A minibinder against an archaeal 4Fe-4S dicluster protein

The starting design is a 64-residue minibinder that lays one helix along its target and adds contacts from a loop and a second helix. The target is a 4Fe-4S dicluster domain-containing protein, or possibly one domain of it, from a Candidatus Bathyarchaeota archaeon.

Target sequence: MKKFKFVYCDPFKCVGCGICEYACSLKHENALSAATSRIRTVRIYPHRNVAITCVLCEDPPCVKACPRDALEQNEEGVITVKEEKCVGCGLCVESCDFGAITLHPKGRIPIVCDLCDGSLLCVEVCPEDALDLTTKDIQAQLKRVKAAKSLTGAINP

Starting design: GEHERMREVYKRSSKRLIMLILRYKFKEKEQKRRAFFNIYLKYKKYGASEEELREAMRLYRRLQ

Here is the predicted structure of the unmutated complex.
């Protein structure tokens, strides 16, 4: 069984500062914008914080949900988007249990963590070293995301 | 207290992001300038000393 590495956030270290979002948007958008970030910090009352991004599922529901076959999973587990096939319907967004894939505000093309070709700028900038590339415990991360959704509403707007 | 700890965390994260911005290859100098000053102001807001701010500015000017 092939397990893909993903950017894991330790909620006991994360302080919810959001700097990882700026690092991500810098890499992908050449600008500092949380709105186009592919990693998102969630502040969960009382005082729990976690940064959520794609966990590179073995059987990604976002790929299965696309009626246009615009999404594919590559050999590293990264979800890639064929923009010419995408119609901006958002079914991939609705299918993700983690809120990790969203539509770009300009043009409604899906954006999702692609591991930055190994750069991992979000990991580099974290002041608490809460982020790491690992295969560690996807089930614990899923439980945290589900708890966040039940207490604070949706992780995505 | 917790507020003081959070300020120190935000200061460190701002410094780390400044260092990333300085080495990142922007397509245009104006993009780099806007990114640097956006985070420089946060760095100052979260308690960077005058010496720390001068060092950040020195590196920015040197690495244009």
């Amino acid at each position: 069984m092939k397990k893909f590495k993903f950017v894991y956030c330790d909620p006991f270290k994360c302080v919810g500062c959001g700097i990882c979002e700026y690092a991500c948007s810098l890499k992908h958008e050449n600008a500092l914008s949380a709105a186009t970030s592919r990693i998102r910090t969630v502040r969960i009352y009382p005082h729990r914080n976690v940064a959520i991004t794609c966990v590179l599922c073995e059987d990604p529901p976002c790929v299965k949900a696309c009626p246009r076959d615009a999404l594919e999973q590559n050999e590293e587990g990264v979800i890639t988007v064929k923009e010419e096939k995408c119609v901006g319907c958002g079914l991939c967004v609705e299918s993700c249990d983690f809120g990790a894939i969203t539509l770009h505000p300009k043009g409604r093309i899906p954006i999702v963590c692609d591991l930055c070709d190994g750069s991992l700028l979000c990991v580099e900038v974290c002041p608490e070293d809460a982020l790491d590339l690992t295969t560690k415990d996807i089930q614990a991360q899923l439980k945290r995301v589900k708890a966040a959704k039940s207490l604070t509403g949706a992780i995505n707007p | 207290g917790e507020h003081e700890r959070m300020r120190e965390v935000y200061k460190r994260s701002s410094k780390r992001l400044i260092m990333l911005i300085l080495r990142y290859k922007f397509k245009e100098k104006e993009q780099k300038r806007r990114a640097f000053f956006n985070i420089y102001l946060k760095y100052k807001k979260y308690g960077a000393s005058e010496e720390e701010l001068r060092e950040a500015m020195r590196l920015y000017r040197r690495l244009q």

On the binder's first helix, M6 and V9 cover target V15, L17 meets target I19 and Y22, and L20 sits among target A23, L26, L121 and V125. From the second helix, A35 and I39 reach target L32. All structures and outcomes here come from modelling, and none has been checked by experiment. Each variant is compared with the parent, the best design up to that point. Swaps always name binder residues.

The first variant combines R12L and S13L on the first helix. R12 forms a salt bridge with target E128, and S13 lies against target I19 and P127. Predicted affinity is lower, and the binder cannot be placed reliably. Losing the charge pair or crowding the serine's site could be responsible.

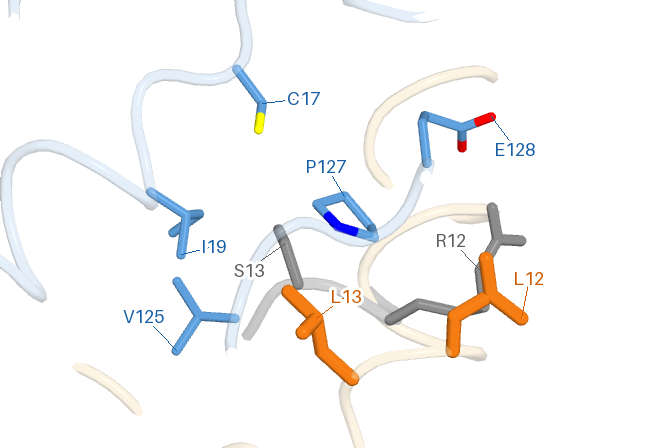
R12L and S13L laid onto the parent's pose near target I19, P127 and E128, with old side chains gray, new ones orange and target residues blue. Throughout, dashed lines are the polar contacts of just the one model drawn; only those that persist from model to model count as bonds in the text.

Y24F comes together with F26W. Y24, on the first helix, touches target L26 and K27 and hydrogen-bonds to their backbone, while F26, in the loop, touches target L26. This variant is expected to be a stronger binder and becomes the parent. F24 gives up the hydrogen bonds but adds target L121, and W26 extends to target N30, A31 and L32. Wider contact may explain the gain, though neither swap can be credited alone.

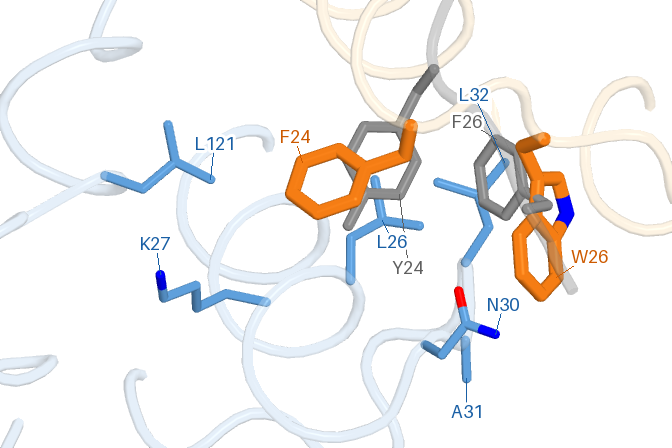
Y24F and F26W near target L26, K27, L32 and L121, with the old binder laid onto the new pose.

W26L replaces the tryptophan that spans target L26, N30, A31 and L32. Predicted affinity is much higher, and the swap is kept. The leucine touches only target L26 and L32, while binder L17 gains contact with target L32 and binder Q31 with target A31. A smaller hydrophobic side chain probably lets the neighboring helices settle better.

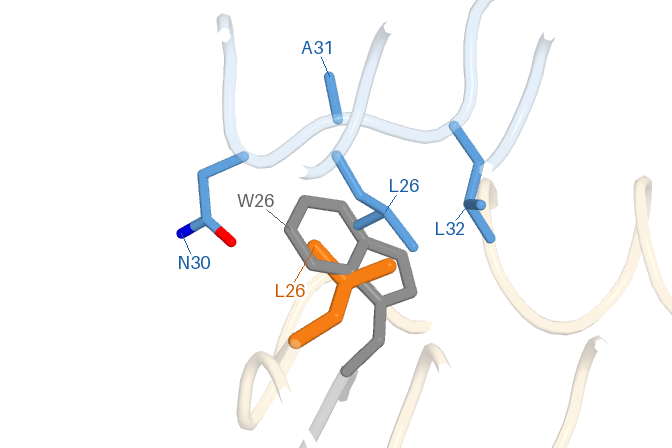
W26L beside target L26, N30, A31 and L32.

R5Q and K32N alter one charged residue on each helix. R5 pairs with target E128, and K32 only grazes target L32. The result is expected to be a much weaker binder, with no dependable docked position. Glutamine cannot keep the salt bridge, a plausible cause, although K32N may contribute.

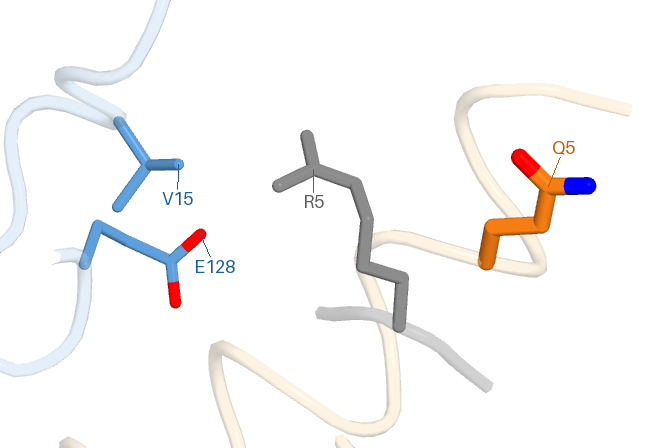
R5Q near target V15 and E128, laid onto the parent's pose.

The next variant pairs L26N with A35T. The loop leucine rests against target L26 and L32, and A35 against target Y22 and L32. Predicted affinity drops. T35 keeps the alanine's partners, while N26 hydrogen-bonds to target N30 but leaves target L32. The new polar bonds may not repay the lost hydrophobic contact, or threonine may fit less well.

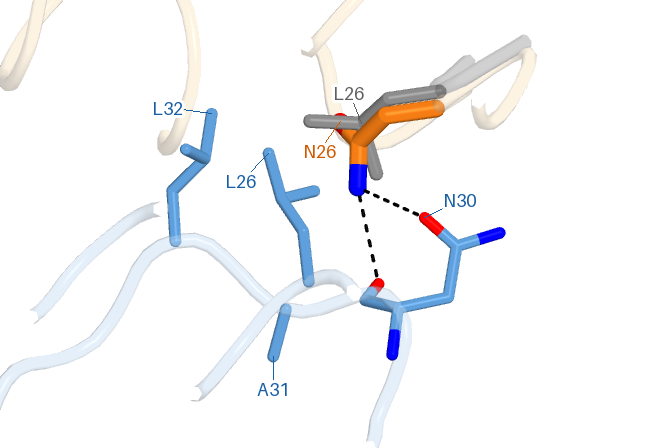
L26N with target L26, N30 and L32.

F24Y and A35S each add a hydroxyl. F24 contacts target L26, K27 and L121, and A35 contacts target Y22 and L32. Predicted affinity is far lower, and the binder's placement becomes uncertain. Burying polar groups against these largely nonpolar surfaces may be costly, but the starting design docks with Y24, so tyrosine alone need not prevent docking.

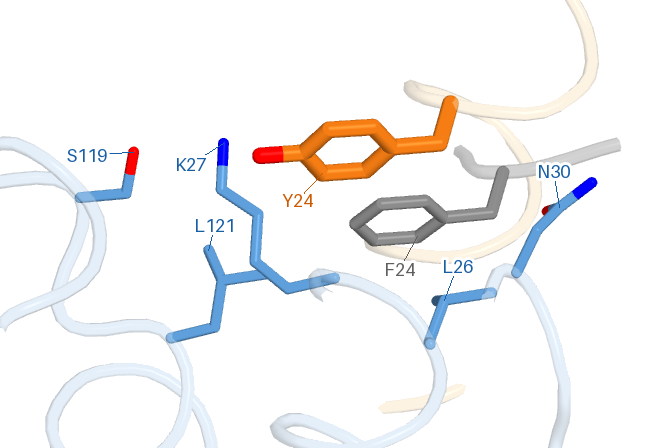
F24Y near target L26, K27 and L121.

V9T is combined with F24L. V9 touches target V15, P127 and E128, and F24 again starts against target L26, K27 and L121. A much weaker binder is expected, and no clear binding arrangement emerges. Threonine makes one nonpolar contact more polar and leucine removes the ring from another, so either could be the cause.

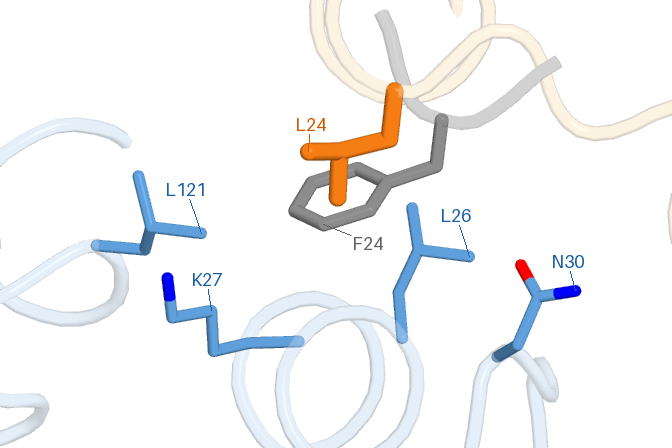
F24L among target L26, K27 and L121.

R5Q returns, this time with F24H, changing the partner of target E128 and the ring beside target L26, K27 and L121. Predicted affinity falls sharply, and the modelled complex is too uncertain to read contacts from. Histidine is smaller and more polar than phenylalanine, which may suit the target leucines poorly, but the lost positive charge could also account for the result.

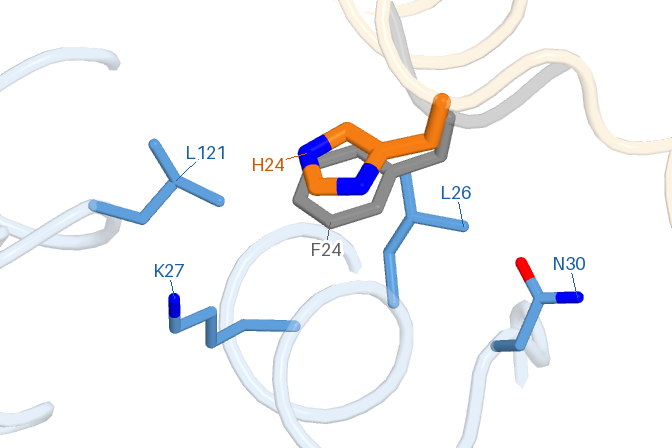
F24H beside target L26, K27 and L121.

L17I and L20I move the branch point of two first-helix side chains. L17 touches target L32, and L20 touches target A23, L26 and V125. The variant is expected to bind much more weakly and has no well-defined pose. Hydrophobicity hardly changes, which points to shape or to isoleucine's lower preference for helices.

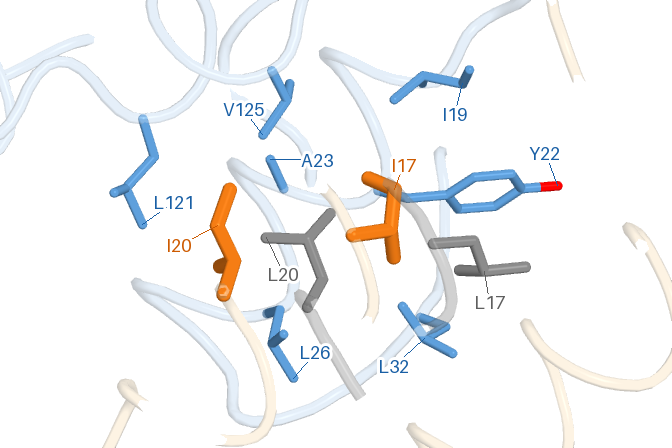
L17I and L20I facing target A23, L26, L32 and V125.

Q31M changes a second-helix glutamine that touches target A31 and hydrogen-bonds to the backbone of target L32. Predicted affinity is lower. Methionine keeps the A31 contact but loses the hydrogen bond, and binder I21 loses contact with target L32. The amide seems to matter beyond filling space.

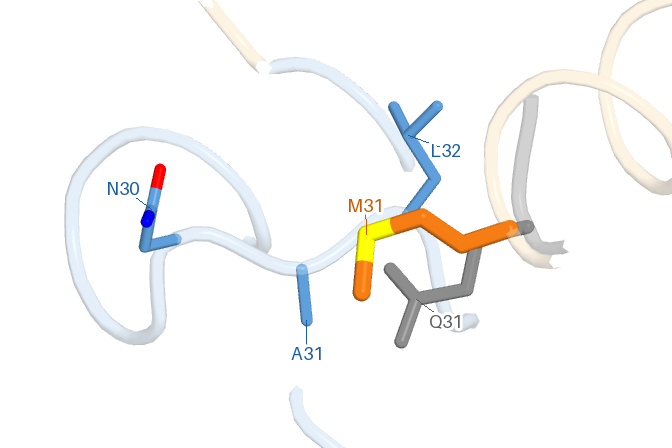
Q31M next to target N30, A31 and L32.

Q31K puts a positive charge in place of that same glutamine at target A31 and L32. Here the expectation is a far weaker binder. Lysine only brushes the two residues. Like methionine, it fails to reproduce the backbone hydrogen bond, and its charge may add a penalty for burial.

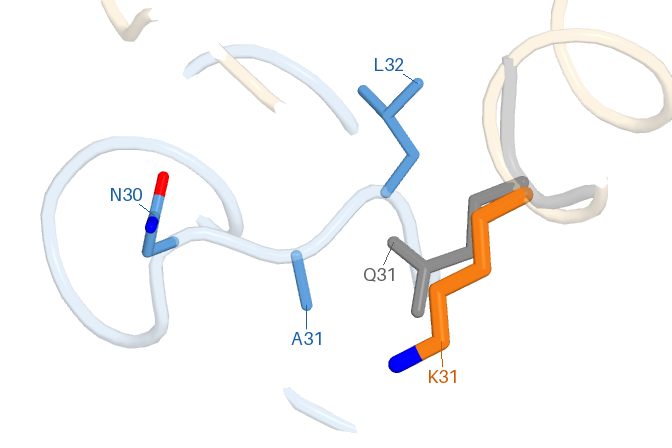
Q31K next to target N30, A31 and L32.

R12K arrives with K32I. R12 hydrogen-bonds to the backbone of target P127 and pairs with target E128, while K32 makes only glancing contact with target L32. Predicted affinity rises, and both swaps pass into the parent. K12 keeps the hydrogen bond and lies against P127 but loses the salt bridge, and I32 remains marginal to the interface. The contacts do not clearly explain the gain or say which swap supplies it.

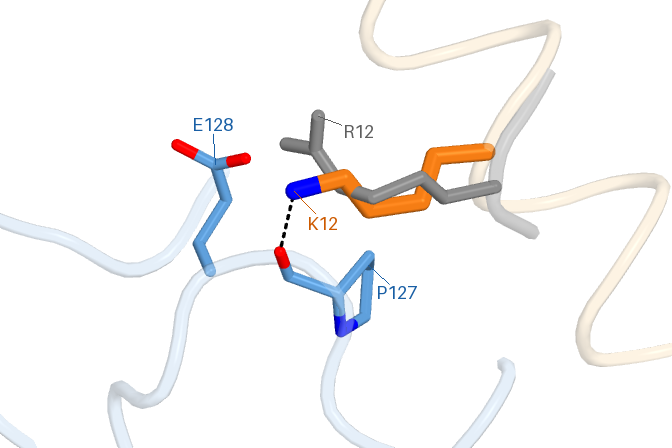
R12K beside target P127 and E128.

I39W enlarges a second-helix residue that now sits against target I19 and Y22. It is expected to be a weaker binder. Tryptophan keeps both partners and adds target C17 and G18, but binder K12 loses its hydrogen bond to target P127, and binder N38 its bond to target Y22. The bulky ring probably shifts the binder at a cost elsewhere.

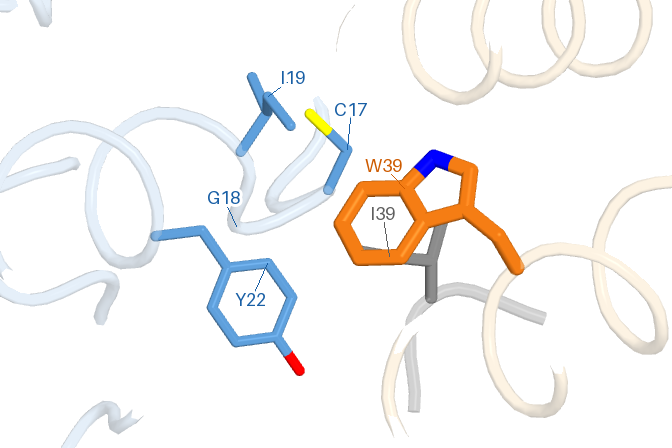
I39W against target C17, G18, I19 and Y22.

L20F and I39N change a hydrophobic residue on each helix. L20 contacts target A23, L26, L121 and V125, and I39 contacts target I19 and Y22. Predicted affinity is much lower. F20 trades target L26 for E124, and N39 makes no lasting contact. An ill-fitting ring, the loss of nonpolar cover over I19 and Y22, or both may be responsible.

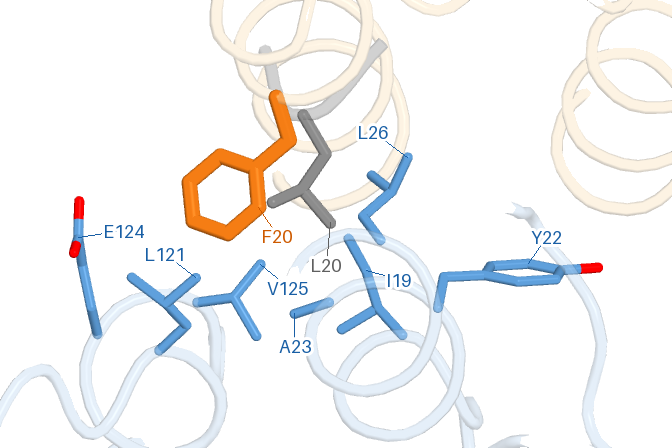
L20F among target A23, L26, L121, E124 and V125.

L41Y changes a second-helix residue with no consistent target contact. Predicted affinity is essentially unchanged, and the parent stays. Tyrosine also remains clear of the target, which probably explains the tolerance, although some contacts shift elsewhere.

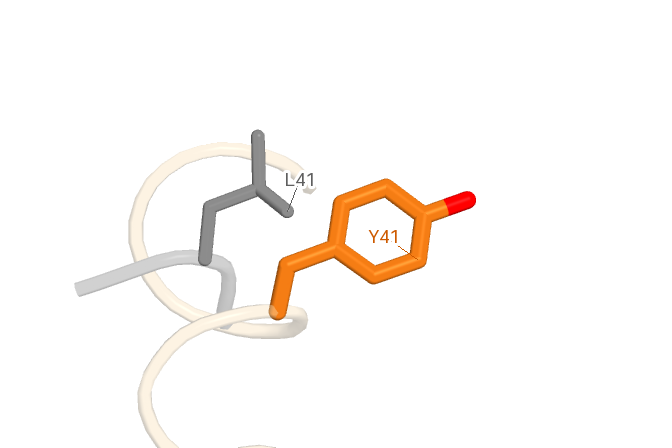
L41Y with the old binder laid onto the new pose and no target residue close enough to draw.

S13N lengthens the first-helix serine that lies against target I19. The variant is expected to be a much weaker binder. Asparagine meets target C17 instead, and target I19 exchanges its contact with binder I39 for contacts with binder R16 and L20. This rearrangement suggests little room at position 13, consistent with the earlier variant containing S13L.

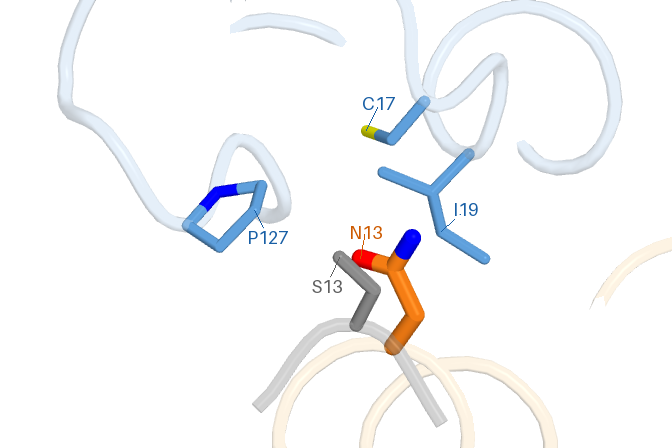
S13N near target C17, I19 and P127.

The best design overall carries R12K, Y24F, F26L and K32I. Its predicted affinity is much higher than that of the starting design, and its interface is modelled with confidence.

Final design: GEHERMREVYKKSSKRLIMLILRFKLKEKEQIRRAFFNIYLKYKKYGASEEELREAMRLYRRLQ

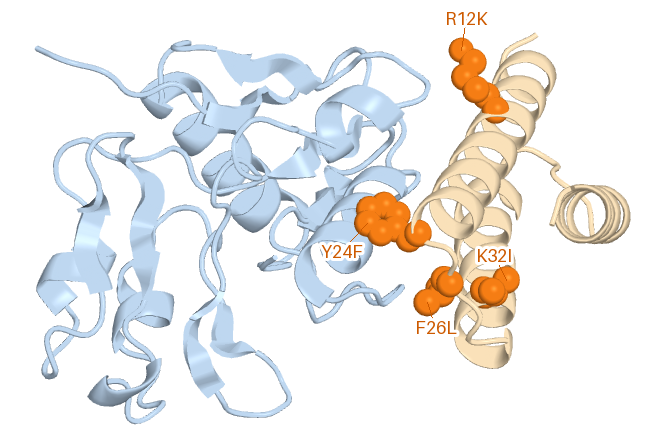
The whole final complex, with the target pale blue, the binder pale orange and side chains that differ from the start as orange spheres.

The predictions favor a binder that covers this target's hydrophobic patches with closely fitting side chains. Leucine at binder position 20 and phenylalanine at 24 serve the patch around target L26 and L121, while leucine at 26 and alanine at 35 meet target L32. A small serine at 13 and a medium-sized isoleucine at 39 suit target I19. The clearest single-swap evidence is for leucine over tryptophan at 26, serine over asparagine at 13, isoleucine over tryptophan at 39, and glutamine at 31, where it bonds to the target backbone. The preferences at 20, 24 and 35 rest on paired swaps and are less certain.

Around these patches, the favored design keeps binder R5 and R23 opposite target E128 and E124, and uses binder K12 and R16 to hydrogen-bond to the target backbone from V125 to P127. The predictions argue against extra bulk at 13, 26 and 39, against replacing the amide at 31 and, more tentatively, against losing the charge at 5 or making the hydrophobic contacts polar. A larger side chain that touches more of the target does not necessarily raise predicted affinity.